# Mutating a minibinder against a CpXC domain protein

The target was a CpXC domain-containing protein from Eubacteriales: MIVSAVATVGIQCSKCGELQFRTLSAFAFSHFNQESYSCVCGAPLLTITSIERSNFSIEYPCIYCGESHYLLTKRNHIWGEDILELVCNDKDLPIGYIGHHHEVANSCQEIKKNFVKLASQLVNDGENESEFDNFFIVYAIMEKISKMVERGQLECRCGNKNLSVEILSDKIELVCQACYAVGTIYTDNKEILRIIDSMGSIFLEDNMTWYPKDPLKGQNLVKNK

The starting design was a three-helix minibinder: MLSRRQIKKFVRKFIKFAKKSKKNGVSKEIILESAERFTKMLKKFSGSDNQYLIVLLRFVFKQ

Here is the predicted structure of the unmutated complex.
């Protein structure tokens, strides 16, 4: 059978999310056993390796899980008449396609439309909420907490170091997953940052609360009693 | 440590902050740098399951 010597690869970049198209020649493997393709952003798109005779390995990074996947296939599936789908093996979601140009382009339209739709939904879902704008305060506290976790400096009296974090409008709650003790850090005033910066560790005793207290300067930590 | 719901909430707070910063004259380059630092911090609390969200964030602020 005379089949096309050229296939189109359409694939979503795992780093920048842009849909990229490349041309794959069947003749590329006459002298080399591997071809690699990169996104305009510099990230790898996929690597195709010729293995014994007409067997091929396709390695492609996954936008969904952040790991690379492998597809073992044959020459007549890459340069054949039927479209070849590149999927996330764990989530069974399409990442890209190989085949005739117009079929690949059409199939990739759905990947792009879904990605753009989800991006728009992410931006729009919070637009109508009346939330206190305290991102800088919340970010600074979370960064400090993350450093404490790395250093083993965040712990409950029960010995558990696995605390969950819940971000609310005006506070952050640390909850021990073993004994359910709660630490509350109010985030409605930037003065809390000075208190948090002065702390080298957090040891969750009972229910505890950290306040920013302006009127009585220096009265910052109050146990919940 | 953060649930998926809490990650989405934190992301929405960042987006609101970034839009306000852009309105106040902060350059696109500084906003993109802030998004990169933010996504690195999110990774510490969420693990690998948020890769798609990190890519969505980069896409949103590259536009």
């Amino acid at each position: 059978m005379i089949v096309s010597a050229v296939a189109t690869v359409g694939i979503q970049c795992s780093k920048c999310g842009e849909l990229q198209f490349r041309t794959l020649s069947a003749f590329a493997f006459s002298h080399f056993n591997q071809e690699s393709y990169s996104c305009v952003c510099g990230a790898p798109l996929l690597t195709i390796t010729s293995i014994e005779r007409s067997n091929f390995s396709i390695e492609y990074p996954c936008i969904y899980c952040g790991e690379s996947h492998y597809l073992l296939t044959k020459r007549n599936h890459i340069w054949g008449e039927d479209i070849l789908e590149l999927v996330c093996n764990d989530k069974d979601l399409p990442i890209g396609y190989i085949g005739h140009h117009h079929e690949v382009a059409n199939s990739c339209q759905e990947i792009k439309k879904n990605f753009v739709k989800l991006a728009s939904q992410l931006v729009n879902d919070g637009e109508n909420e009346s939330e206190f704008d305290n991102f800088f305060i919340v970010y600074a506290i979370m960064e400090k907490i993350s450093k404490m976790v790395e250093r083993g400096q965040l712990e409950c009296r029960c010995g558990n170091k696995n605390l969950s974090v819940e971000i609310l409008s005006d506070k952050i709650e640390l909850v021990c997953q073993a004994c359910y003790a709660v630490g509350t850090i109010y985030t409605d005033n930037k003065e809390i940052l000075r208190i948090i910066d002065s702390m080298g560790s957090i040891f969750l005793e009972d229910n505890m609360t950290w306040y920013p207290k302006d009127p009585l300067k220096g009265q910052n930590l109050v146990k919940n009693k | 440590m953060l649930s998926r719901r809490q990650i989405k909430k934190f992301v929405r707070k960042f987006i609101k902050f970034a839009k306000k910063s852009k309105k106040n004259g902060v350059s696109k380059e500084i906003i993109l740098e802030s998004a990169e630092r933010f996504t690195k911090m999110l990774k510490k609390f969420s693990g690998s399951d948020n890769q798609y969200l990190i890519v969505l964030l980069r896409f949103v602020f590259k536009q």

The site had two hydrophobic patches. Binder helices 1 and 2 covered target F135, Y139, M142 and I167, while helix 3 lay against target I63, F115, L118 and A119. Acidic target residues, including D125, E131 and E166, bordered helix 1.

All structures and binding effects here were computed rather than observed. Each trial was compared with the reference, the best design up to that point.

## Trial 1: F to K at position 14, F to W at position 38

The mutant's predicted binding was greatly diminished. Both phenylalanines had touched target F135, and the mutant could not be placed reliably. A charge beside that ring, an oversized tryptophan, or both may have been responsible.

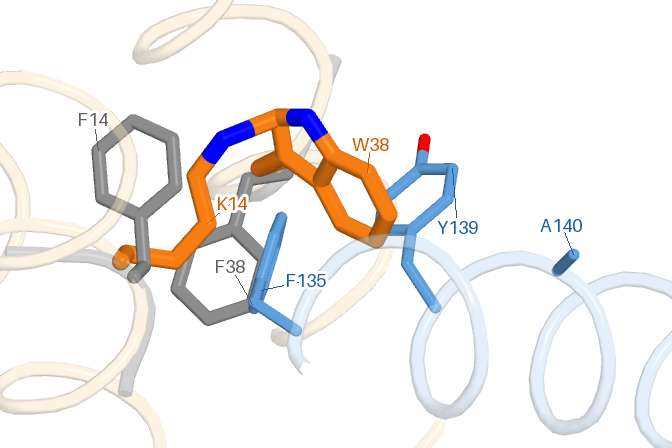
Mutations to K14 and W38 overlaid on the reference pose, with old side chains gray, new ones orange, and target F135, Y139 and A140 blue. Throughout, dashed lines are the polar contacts of just the one model drawn; only those that persist from model to model count as bonds in the text.

## Trial 2: Q to N at position 6, F to M at position 38

With these mutations applied, predicted binding was reduced and the pose uncertain. Binder Q6 had hydrogen-bonded to the target I167 backbone, and binder F38 had met target F135 and Y139. Either fit may have suffered.

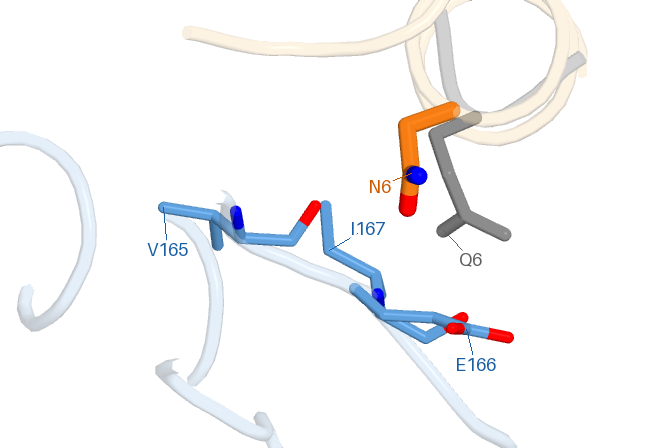
Q to N at position 6, overlaid on the reference pose near target E166 and I167.

## Trial 3: I to W at position 15, Q to L at position 51

This mutant looked like a step backward in the prediction, with no dependable pose. Tryptophan may have crowded target L122, which binder I15 had touched. Leucine could not reproduce binder Q51's hydrogen bond to the target S14 backbone.

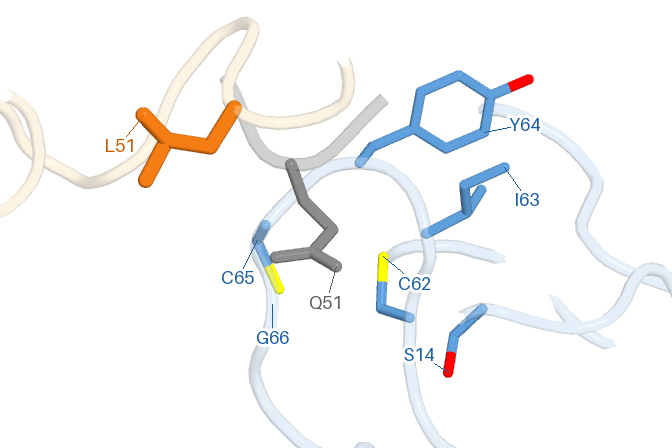
Q to L at position 51, beside target S14, C65 and G66.

## Trial 4: K to V at position 13, F to K at position 45

This pair was expected to weaken the complex severely, and its geometry was unresolved. Valine could not keep binder K13's salt bridge to target E131, while lysine put charge where binder F45 had covered target M142 and I145.

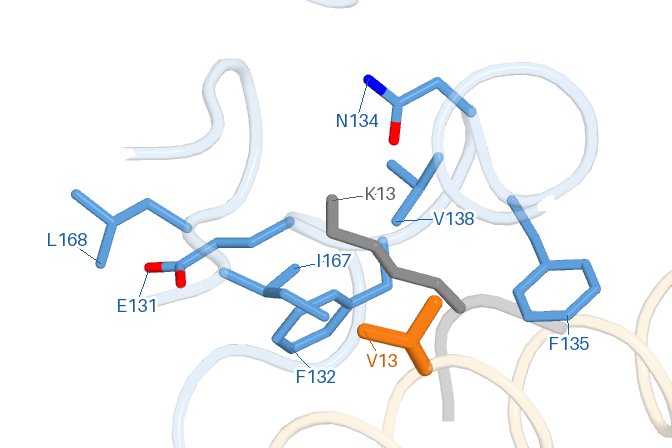
K to V at position 13, near target E131, N134 and I167.

## Trial 5: F to Q at position 10, Q to I at position 51

Computed binding fell sharply, leaving no trustworthy pose. Binder F10 had nestled among target F135, V138, Y139, M142 and I167, probably a poor home for polar glutamine. Position 51 also lost its hydrogen-bonding group, so the cause was not isolated.

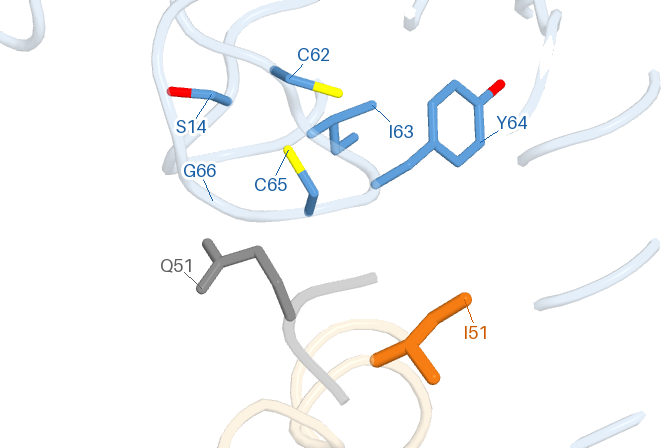
Q to I at position 51, overlaid on the reference pose by target S14, C65 and G66.

## Trial 6: K to I at positions 16 and 19

With both isoleucines in place, modelled binding was reduced. Position 16, previously almost free, now touched target G126 and F132. Position 19 traded a salt bridge with target E127 for contact with target V123. Binder K20 also lost its bridge to target D133, suggesting that the added packing did not repay the polar losses.

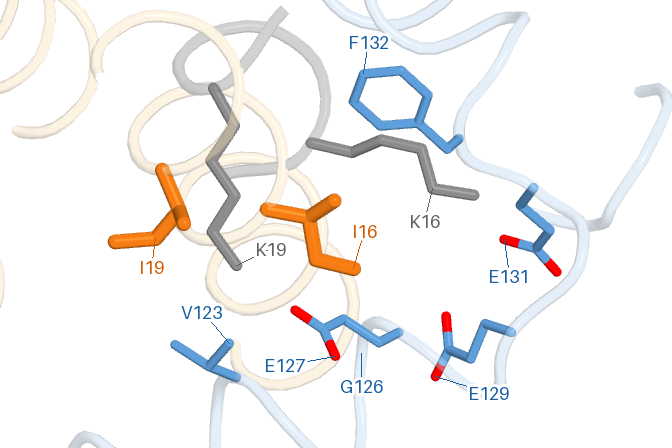
K to I at positions 16 and 19, with target V123, G126, E127 and F132.

## Trial 7: F to V at position 14, F to R at position 59

In the model this was a large step backward, without a settled pose. Valine offered target F135 less surface, and arginine brought charge to where binder F59 had rested on target F115, V116 and A119. Either could explain the loss.

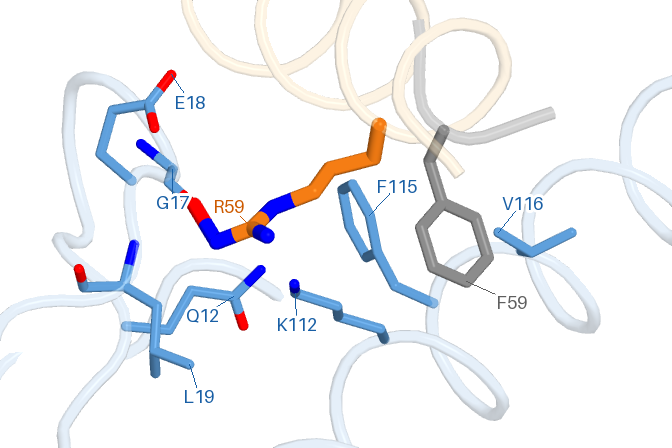
F to R at position 59, near target E18, F115 and V116.

## Trial 8: F to I at position 17, Q to N at position 51

These mutations were expected to leave the complex about as stable, and were not kept. Binder I17 still touched target F135. Binder N51 retained the hydrogen bond to the target S14 backbone and added one to target I63. Both replacements apparently filled the old roles.

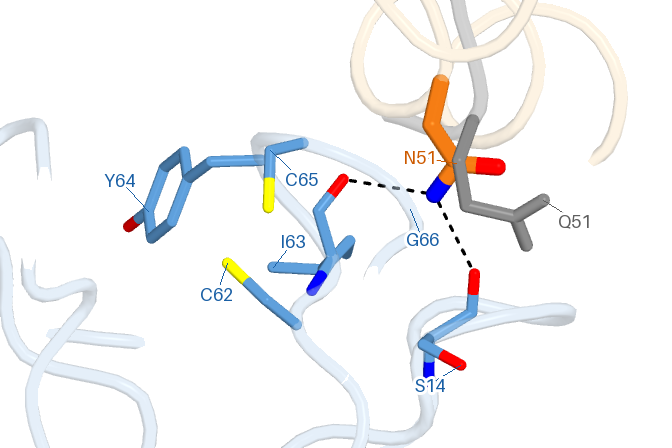
Q to N at position 51, with target S14, I63 and G66.

## Trial 9: R to P at position 12, F to E at position 38

Predicted binding was much diminished, and no reliable arrangement emerged. Proline removed the charge that paired with target D125 and may have disrupted helix 1. Glutamate was probably ill suited to the rings of target F135 and Y139.

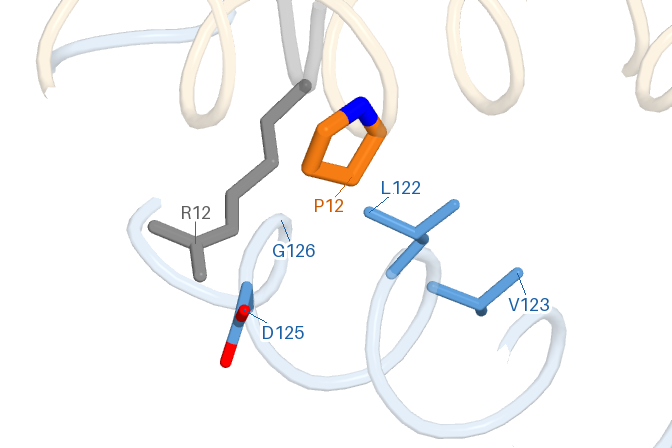
R to P at position 12, beside target L122 and D125.

## Trial 10: K to E at position 19, Y to F at position 52

With this pair applied, computed binding dropped and the placement became doubtful. Binder E19 may have repelled target E127, the lysine's former partner. Binder Y52, which had lain against target I63, Y64, F115 and L118, lost only its hydroxyl, at unknown cost.

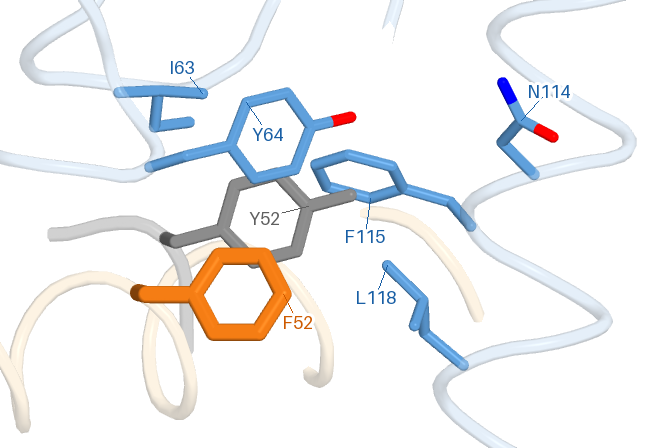
Y to F at position 52, among target I63, Y64, F115 and L118.

## Trial 11: R to Y at position 12, F to V at position 14

This mutant looked like a major setback in the calculation, which yielded no clear pose. Tyrosine could not form arginine's salt bridge to target D125, and valine presumably covered target F135 less well than phenylalanine had.

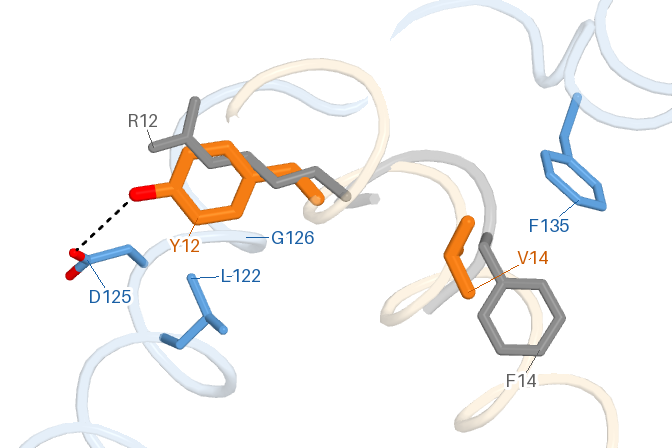
R to Y at position 12 and F to V at position 14, with target D125 and F135.

## Trial 12: Q to S at position 6, S to P at position 48

These mutations were expected to strengthen the complex greatly, and the mutant became the reference. Binder S6 kept the hydrogen bond to the target I167 backbone and gained one to target E166. Binder S3 also bonded to that glutamate, while binder K9 settled against target I167 and L168.

The small serine may have allowed a closer fit. Position 48 only grazed target Y64 and C65 before and after, but proline may have stiffened its loop, so neither mutation could take sole credit.

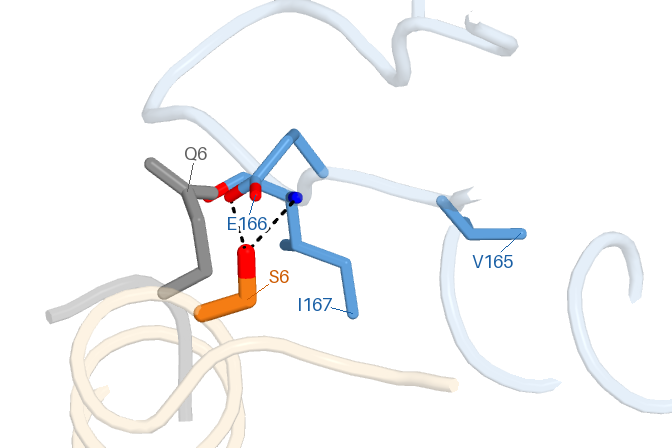
Q to S at position 6, beside target V165, E166 and I167.

## Trial 13: F to L at position 45, R to W at position 58

Predicted binding was diminished relative to the new reference. Binder L45 still reached target M142 but no longer target S146, perhaps underfilling the site. Binder R58 had merely brushed target K15, and tryptophan found no lasting partner.

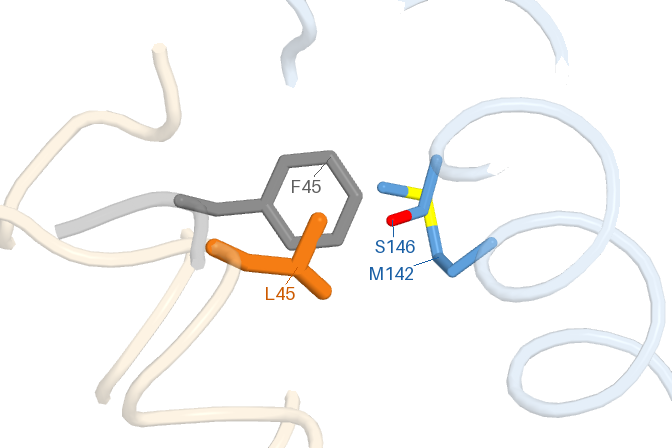
F to L at position 45, with target M142 and S146.

## Trial 14: F to M at position 14, F to R at position 59

With these mutations applied, modelled binding was greatly reduced. Binder M14 still touched target F135. Binder R59 stayed on target F115 and hydrogen-bonded to the target G17 backbone, but left target E18 and A119. Flexible chains apparently substituted poorly for one or both rings.

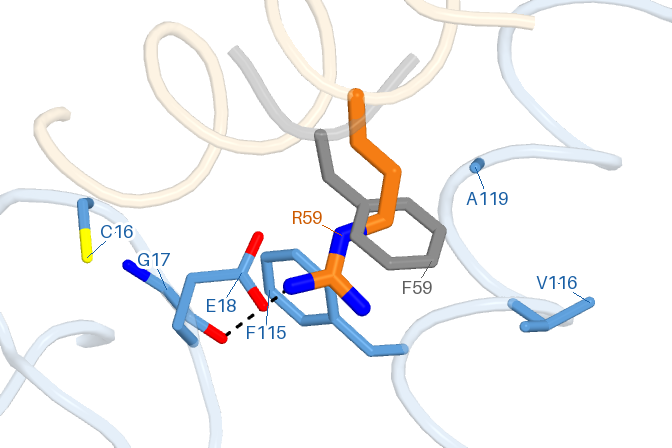
F to R at position 59, near target G17, F115 and A119.

## Trial 15: R to F at position 12, Q to R at position 51

The prediction looked like a wash, and the reference stood. Binder F12 exchanged a salt bridge to target D125 for packing along target D125, G126 and E129. Binder R51 lost the bond to target S14 and nearly all contact. Neither polar interaction seemed essential, although opposing effects could have cancelled.

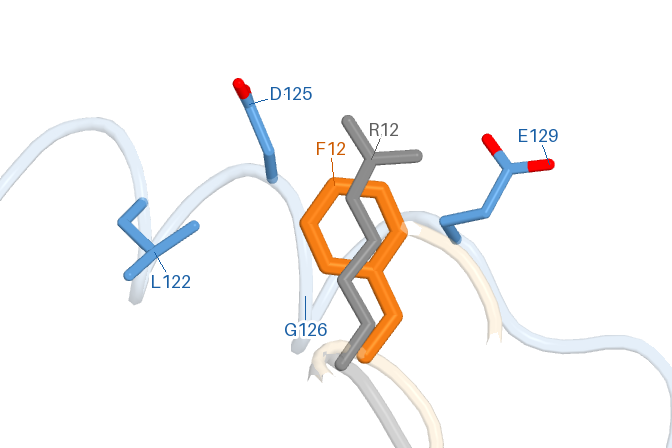
R to F at position 12, with target D125, G126 and E129.

## Trial 16: V to I at position 11, D to K at position 49

This pair was expected to strengthen the complex, and both mutations were kept. Binder I11 touched target L122 as valine had, perhaps more fully. Position 49 gave up a salt bridge to target K91 for contact with target C65, and binder R4 ended up near the like-charged target K91. These mixed changes did not clearly explain the gain.

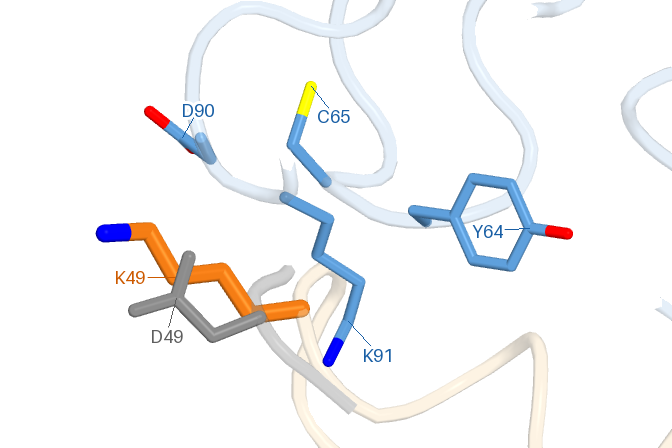
D to K at position 49, near target C65, D90 and K91.

## The final design and the target's preferences

The best design came from trial 16: MLSRRSIKKFIRKFIKFAKKSKKNGVSKEIILESAERFTKMLKKFSGPKNQYLIVLLRFVFKQ

It carried Q to S at position 6, V to I at position 11, S to P at position 48 and D to K at position 49. Its interface was modelled with confidence, and its predicted binding was far better than at the start.

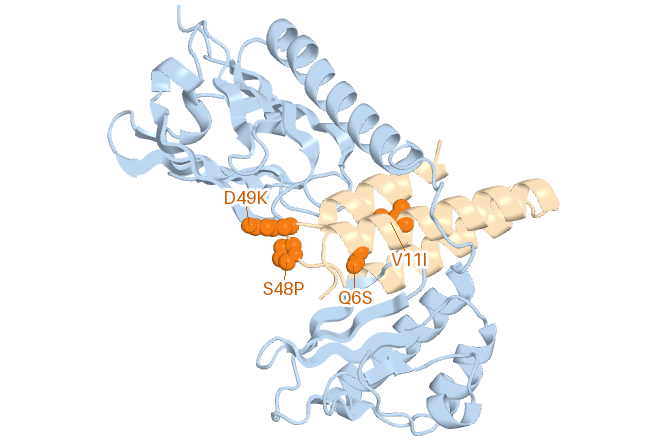
The final complex, with the target pale blue, the binder pale orange and the mutated side chains as orange spheres.

Because mutations came in pairs, preferences at single positions remained inferences. The predictions favored phenylalanine at binder positions 10, 14, 38 and 45, over the patch formed by target F135, Y139 and M142. Binder Y52, V55, L56 and F59 supplied aromatic and aliphatic cover for target I63, F115 and A119.

Around this core, they favored a small hydrogen-bonding residue at position 6 beside target E166 and I167, together with proline at 48, and isoleucine at 11 together with lysine at 49. Lysines at 13, 16 and 19 seemed worth retaining, while positions 12, 17 and 51 tolerated some replacements. The predictions argued against proline within helix 1, against swapping those lysines for hydrophobic residues, and most consistently against shrinking or charging the core phenylalanines.